# Mutating a minibinder against a Bacillales DUF6884 domain-containing protein

The target is a DUF6884 domain-containing protein from Bacillales.

Target sequence: MYALISCTKLKQDKACLAREMYLKSTLFSKAVRYIELKGYDDWFILSAKYGLLNKDEVIEPYDVTLNNMKSAEKKEWSRKVADQIQSLKLKNVDFYAGANYREHLLPLLDAQGVKFNVPLLGKGIGEQLQFYTRQMK

Starting binder sequence: NHIEVITPENIQILREMAQEFDSFEDMFADAQKFFLSGIKDKDIRARELIKLEKNVRIEFYRYLAQ

Predicted complex (target, then binder):
Amino acid sequence: MYALISCTKLKQDKACLAREMYLKSTLFSKAVRYIELKGYDDWFILSAKYGLLNKDEVIEPYDVTLNNMKSAEKKEWSRKVADQIQSLKLKNVDFYAGANYREHLLPLLDAQGVKFNVPLLGKGIGEQLQFYTRQMK
Amino acid sequence: NHIEVITPENIQILREMAQEFDSFEDMFADAQKFFLSGIKDKDIRARELIKLEKNVRIEFYRYLAQ
């Protein structure tokens, strides 16, 4: 069981580990804390620039976002991520990522026989922040 | 318990939310879903909507000014 968490707009000012790059975001920080408490086998970052990103990779800050991608660009990104998931043989994944990250990716994972869930499906950002805070009490 | 959506806890949630939105409009839409969806009384909902819009604007533009 693996968790996939989306990157955020807020980034560190210099090169660092991928898991550290997005910690200026309270949403990302709370999500990582929750994911680590849940006891997943591992977790990965869904990066607009790098695709499926290992949390221990050293990366530079970047300004690419999925929200600004056209449909064709999001489909290409989704194919890349699906190929990476297949290469790593991830068979069961939970998404902690918005609809833009999932919309073209989930059909590809379904076609590959990868099982997936979206534990916070239907929650907006405020609801997610409240949910994470309550889980840490 | 009176229905008031603007509390110290909820202002903190708004501050955290401001980090995640590119526009006031998107943040305000998310905040309406979060804070107002459970308010059935139309007059109370309208009153709280005015307060919410004011506070979302404060917190969104405060964040941008940092």

All structures and changes in binding described here come from computation rather than measurement.

## 1. Gln19→Arg

The Gln19→Arg candidate comes out about level with the starting design in predicted affinity. On the binder's first helix, Gln19 rests against target Leu10 and hydrogen bonds to the Thr26 side chain and the backbone of Lys24 and Thr26. Arginine keeps the Leu10 and Lys24 contacts but gives up Thr26. Other contacts shift too, including a new salt bridge from binder Glu9 to target Arg134, so gains may offset losses. The starting design remains the incumbent, the best so far.

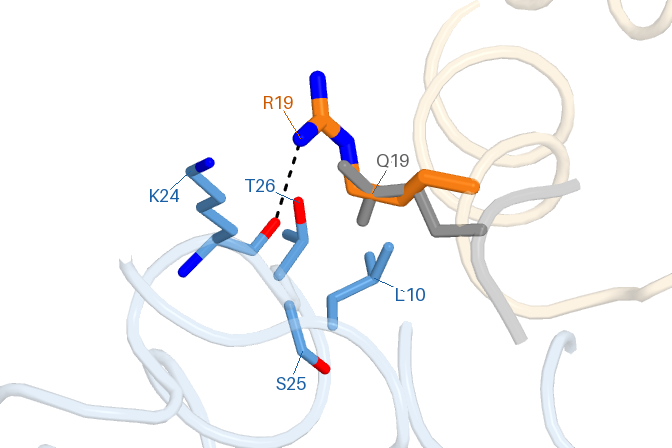
Gln19→Arg, with the old side chain in gray, the new one in orange, and target Leu10, Lys24, Ser25 and Thr26 in blue. These views use one predicted model apiece and draw its polar contacts as dashes; some don't hold up in repeat predictions, and the text doesn't count them.

## 2. Met17→Thr/Lys33→His

The predicted effect of Met17→Thr/Lys33→His is sharply reduced target engagement. On the first helix, Met17 touches target Gly126, whereas threonine meets Ile125 and Leu129. On the second, Lys33 bonds to the backbone of target Gly122 and forms a salt bridge with Glu127, whereas the shorter, mostly neutral histidine only hydrogen bonds to Glu127. Either mutation could be responsible, and neither is kept.

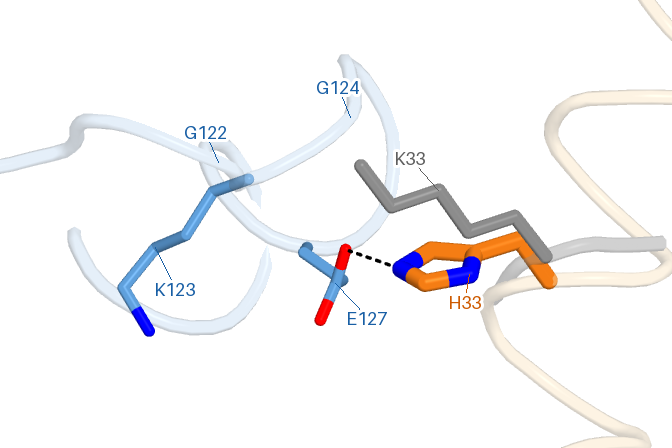
Lys33→His beside target Gly122, Lys123, Gly124 and Glu127.

## 3. Asp30→His

What Asp30→His does, basically, is leave predicted binding as it was. From the second helix, Asp30 lies against target Gly124 and Ile125 and hydrogen bonds to the backbone of Ile125 and Gly126, where a target helix begins. Histidine reproduces these contacts, which may explain the tie, although binder Lys33 loses its polar links and Glu9 gains a salt bridge. The incumbent stays.

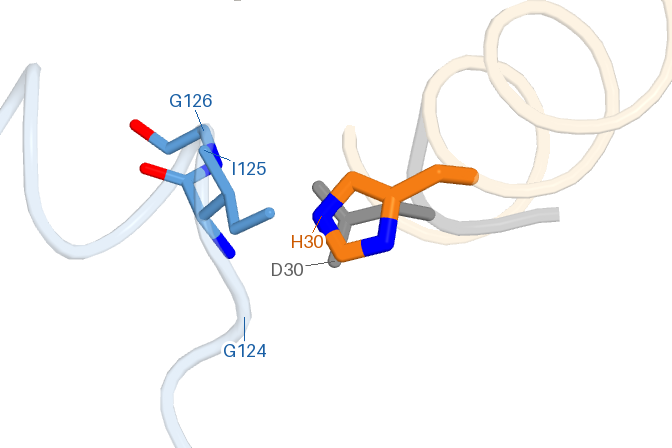
Asp30→His with target Gly124, Ile125 and Gly126.

## 4. Asp30→Phe/Lys33→Leu

Asp30→Phe/Lys33→Leu brings a large loss in predicted affinity. The candidate cannot be placed reliably on the target, so its contacts are unknown. Neither hydrophobic side chain can supply the hydrogen bonds or salt bridge that the original pair makes between target Gly122 and Glu127, a plausible reason for the drop. Both mutations are discarded.

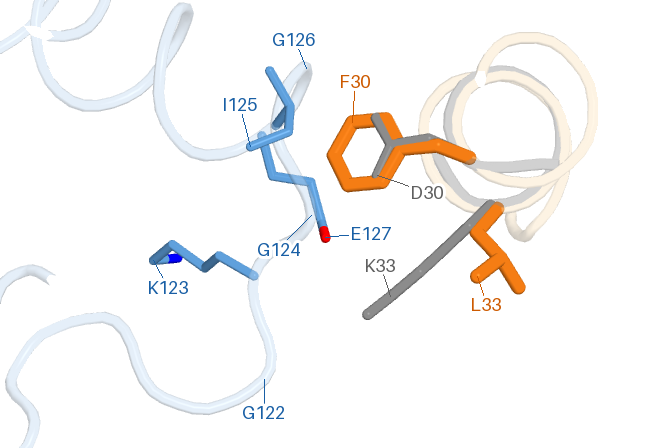
Asp30→Phe/Lys33→Leu laid onto the incumbent's pose, with target residues Gly122 through Glu127.

## 5. Asp30→Trp

With Asp30→Trp, modelled engagement is reduced relative to the incumbent. Tryptophan only grazes target Gly126, and aspartate's bonds to the backbone disappear. Binder Glu20 also loses hold of target Ser25 and Leu27, though some new contacts form elsewhere. Since histidine is tolerated here, the trouble is probably bulk and lost hydrogen bonding more than lost charge. Asp30 is retained.

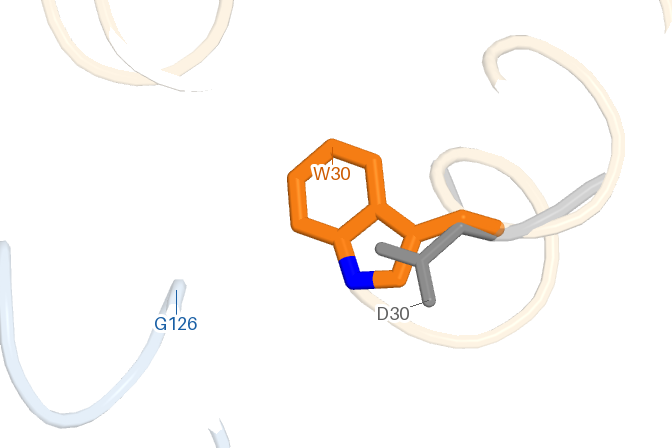
Asp30→Trp near target Gly126, with the old binder laid onto the new pose.

## 6. Gln19→His/Phe21→Ser

What Gln19→His/Phe21→Ser does is greatly weaken predicted binding. Histidine still touches target Leu10 but makes none of glutamine's hydrogen bonds. In the loop after the binder's first helix, Phe21 covers target Ile125; serine gives up that hydrophobic contact, while its backbone bonds to target Lys9. Binder Glu16 also loses its salt bridge. The cost cannot be assigned to one mutation, and the incumbent stands.

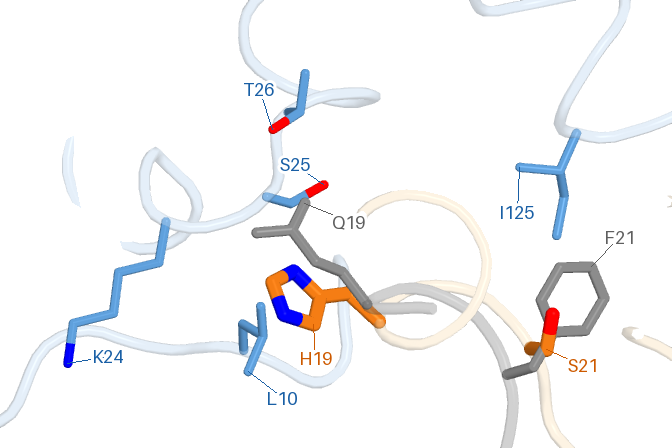
Gln19→His/Phe21→Ser among target Leu10, Lys24, Ser25, Thr26 and Ile125.

## 7. Tyr63→Phe

Tyr63→Phe yields a gain in predicted affinity. On the third helix, tyrosine only brushes target Leu10, while phenylalanine settles against it. Removing the hydroxyl probably makes the ring a better neighbor for this nonpolar side chain. The candidate becomes the incumbent.

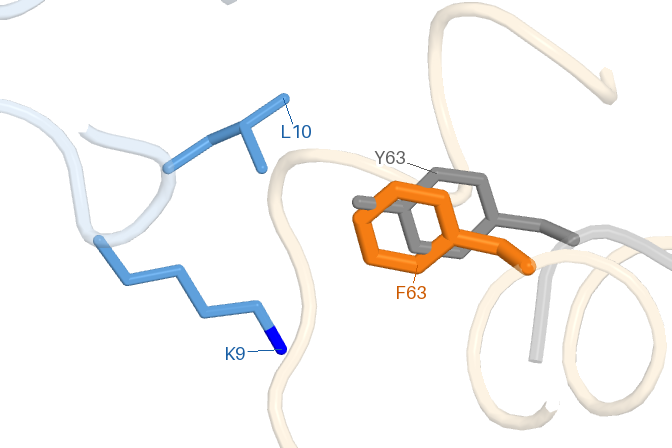
Tyr63→Phe next to target Lys9 and Leu10.

## 8. Glu16→Asn

After Glu16→Asn, computed engagement is comparable to the incumbent's. Glu16, on the first helix, leans on target Thr26 and Leu129 and pairs with the charge of target Lys30. The shorter asparagine keeps only Thr26, forming a hydrogen bond to it as binder Gln19 loses its bond to that side chain. The salt bridge thus looks dispensable, but the mutation is not adopted.

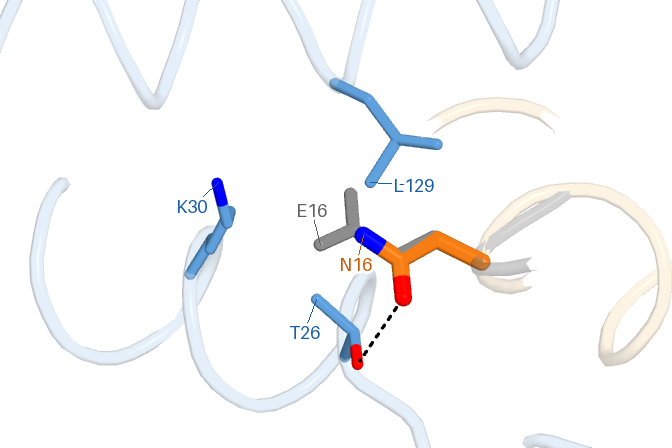
Glu16→Asn with target Thr26, Lys30 and Leu129.

## 9. Glu20→Gln

Glu20→Gln basically leaves predicted binding where it is. At the end of the first helix, either side chain hydrogen bonds to target Ser25 and fits against Leu27 and Ile125, suggesting that reach and polarity matter more than charge. Binder Gln19 again loses its bond to the target Thr26 side chain, with no evident cost. The incumbent keeps Glu20.

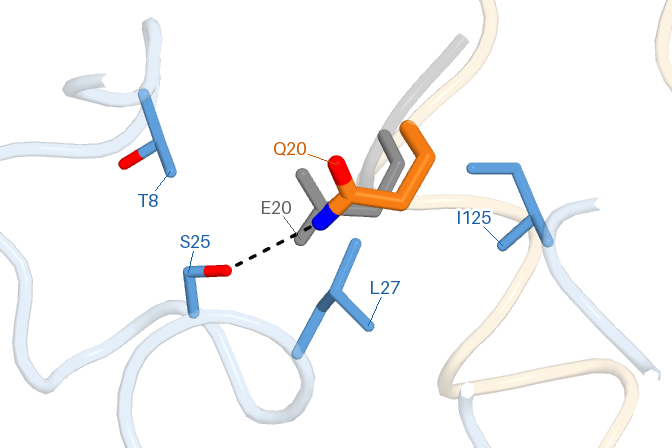
Glu20→Gln among target Thr8, Ser25, Leu27 and Ile125.

## 10. Glu16→Gln/Phe63→Glu

The Glu16→Gln/Phe63→Glu candidate shows a gain in predicted affinity. Glutamine preserves the contacts with target Thr26 and Leu129 but not the salt bridge to Lys30. At binder position 63, glutamate hardly reaches target Leu10, which phenylalanine sat against. These contacts do not explain the gain, and neither mutation can be credited alone. Both pass into the new incumbent.

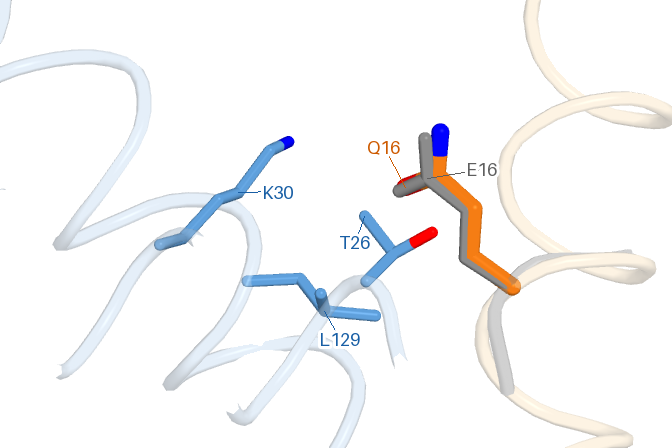
Glu16→Gln beside target Thr26, Lys30 and Leu129.

## 11. Gln19→Ile

The predicted effect of Gln19→Ile is far weaker engagement than the incumbent's. Isoleucine touches target Leu10 and Ser25 but has no polar group to replace glutamine's bonds to Lys24 and Thr26. Binder Gln16 also slips off target Leu129. Hydrophobic contact alone seems insufficient at position 19, and glutamine stays.

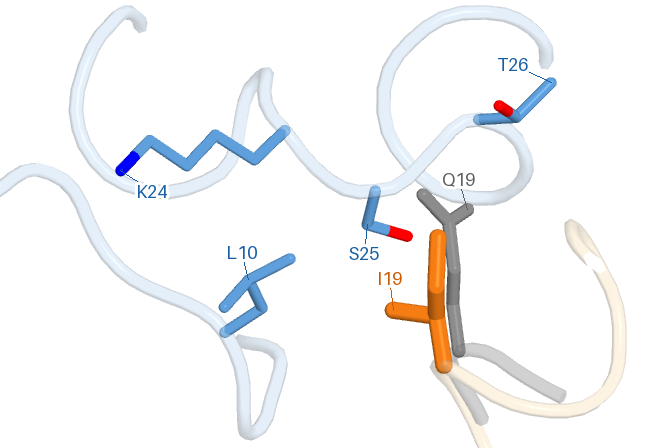
Gln19→Ile with target Leu10, Lys24, Ser25 and Thr26.

## 12. Glu20→Asp/Glu53→Lys

What Glu20→Asp/Glu53→Lys does is reduce predicted binding. Aspartate, one carbon shorter, keeps target Ser25 and Leu27 but no longer reaches Ile125, and binder Gln19 loses its bond to the target Lys24 backbone. Position 53, on the third helix, has no lasting target contact in either form. The shortening is the likelier cause, though the charge reversal may contribute. Neither is carried forward.

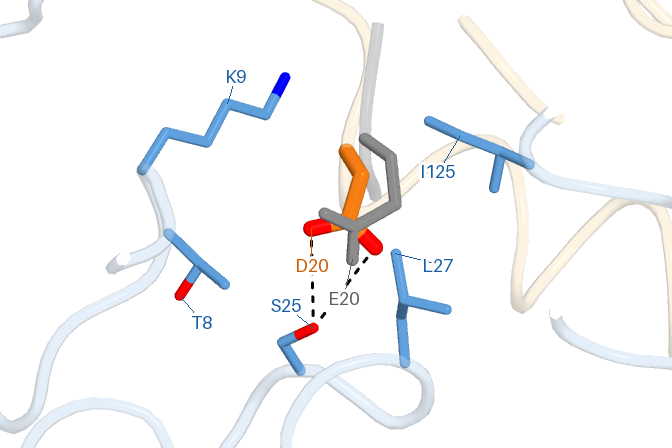
Glu20→Asp among target Thr8, Lys9, Ser25, Leu27 and Ile125.

## 13. Ala18→Trp

Ala18→Trp produces a steep loss in predicted affinity. At this first-helix position, both residues merely skim target Lys9, so the contacts offer no explanation. The large ring might disturb the binder's own packing. The incumbent keeps alanine.

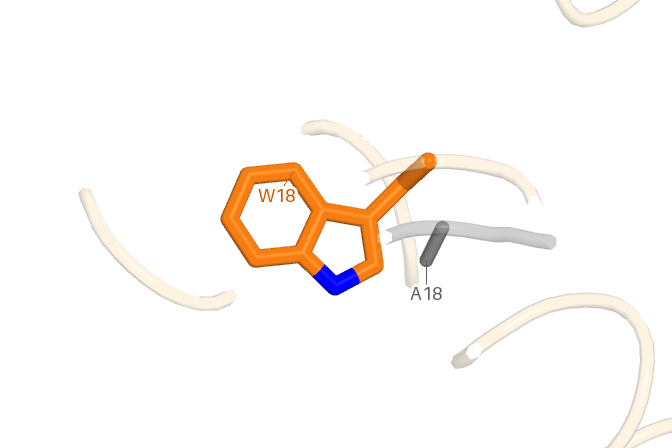
Ala18→Trp, with no target residue close enough to be drawn.

## 14. Phe34→Thr

With Phe34→Thr, modelled engagement improves on the incumbent's. From the second helix, both side chains lie against target Gly126, Glu127 and Gln130, but threonine adds a hydrogen bond to the Glu127 backbone. Binder Ile13 also gains contact with target Leu129. A small hydroxyl-bearing residue may suit this fairly polar patch better than a large ring. This candidate becomes the incumbent.

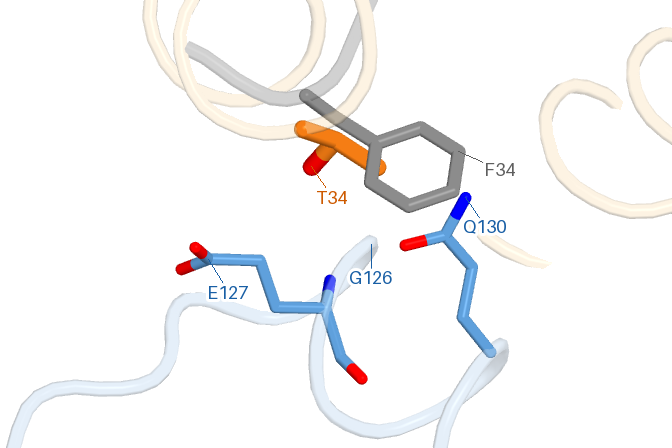
Phe34→Thr next to target Gly126, Glu127 and Gln130.

## 15. Ala65→Leu

In essence, Ala65→Leu leaves predicted binding unchanged. Near the end of the third helix, neither residue makes consistent contact with the target, so the added hydrophobic surface presumably goes unused. The mutation is not kept.

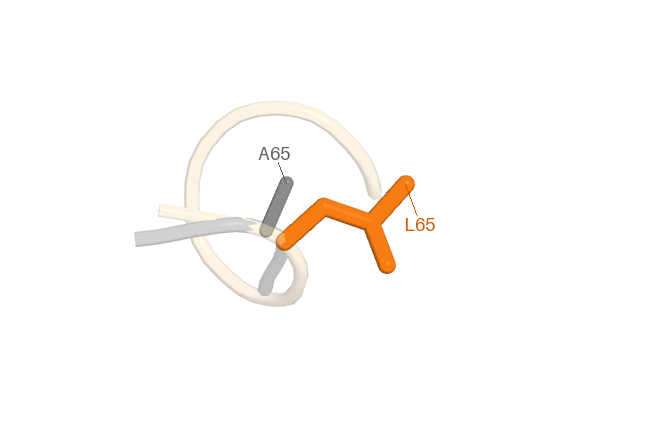
Ala65→Leu, with no target residue near enough to show.

## 16. Gln19→Asp/Glu20→Trp

Gln19→Asp/Glu20→Trp gives a loss in predicted affinity. Aspartate holds on to target Leu10 and Thr26 but misses the Lys24 backbone. Tryptophan still covers target Leu27 and Ile125 but drops the Ser25 bond, and its backbone takes over the bond that binder Phe21 makes to target Lys9 in the incumbent. Either mutation could account for the loss, and both are set aside.

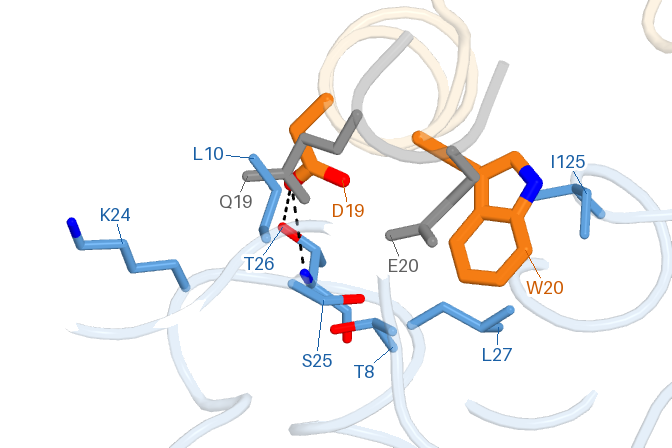
Gln19→Asp/Glu20→Trp with target Thr8, Leu10, Lys24 through Leu27, and Ile125.

## The final design and what the target wants

The best design overall is candidate 14. It differs from the start by Glu16→Gln/Phe34→Thr/Tyr63→Glu and is predicted to bind far better, with a confidently modelled interface.

Final binder sequence: NHIEVITPENIQILRQMAQEFDSFEDMFADAQKTFLSGIKDKDIRARELIKLEKNVRIEFYRELAQ

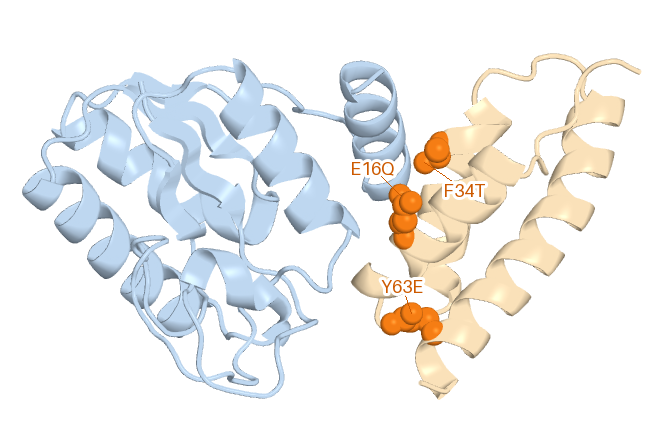
The whole final complex, with the target pale blue, the binder pale orange, and side chains that differ from the start as orange spheres.

The predictions favor a binder whose first two helices carry the interface, combining packing with hydrogen bonds to the target's backbone. Binder position 19 does best with a long polar side chain, glutamine or arginine, that reaches the backbone of target Lys24. Position 20 suits glutamate or glutamine, spanning target Ser25, Leu27 and Ile125. Binder Ile13, Gln16 and Met17 gather around target Leu129, and in the final model Gln16 also hydrogen bonds to target Lys30, though its benefit is seen only together with binder Glu63. In the binder's loop, Phe21 covers target Ile125 and Asp22 pairs with target Lys9.

On the second helix, the predictions favor aspartate or histidine at position 30, bonding to the backbone of target Ile125 and Gly126, and threonine over phenylalanine at 34. Binder Lys33, which links target Gly122 and Glu127, is reasonable to keep, although it is never mutated alone. They disfavor tryptophan at binder positions 18 and 30, isoleucine at 19, and a hydrophobic pair at 30 and 33, and they suggest caution in shortening position 20.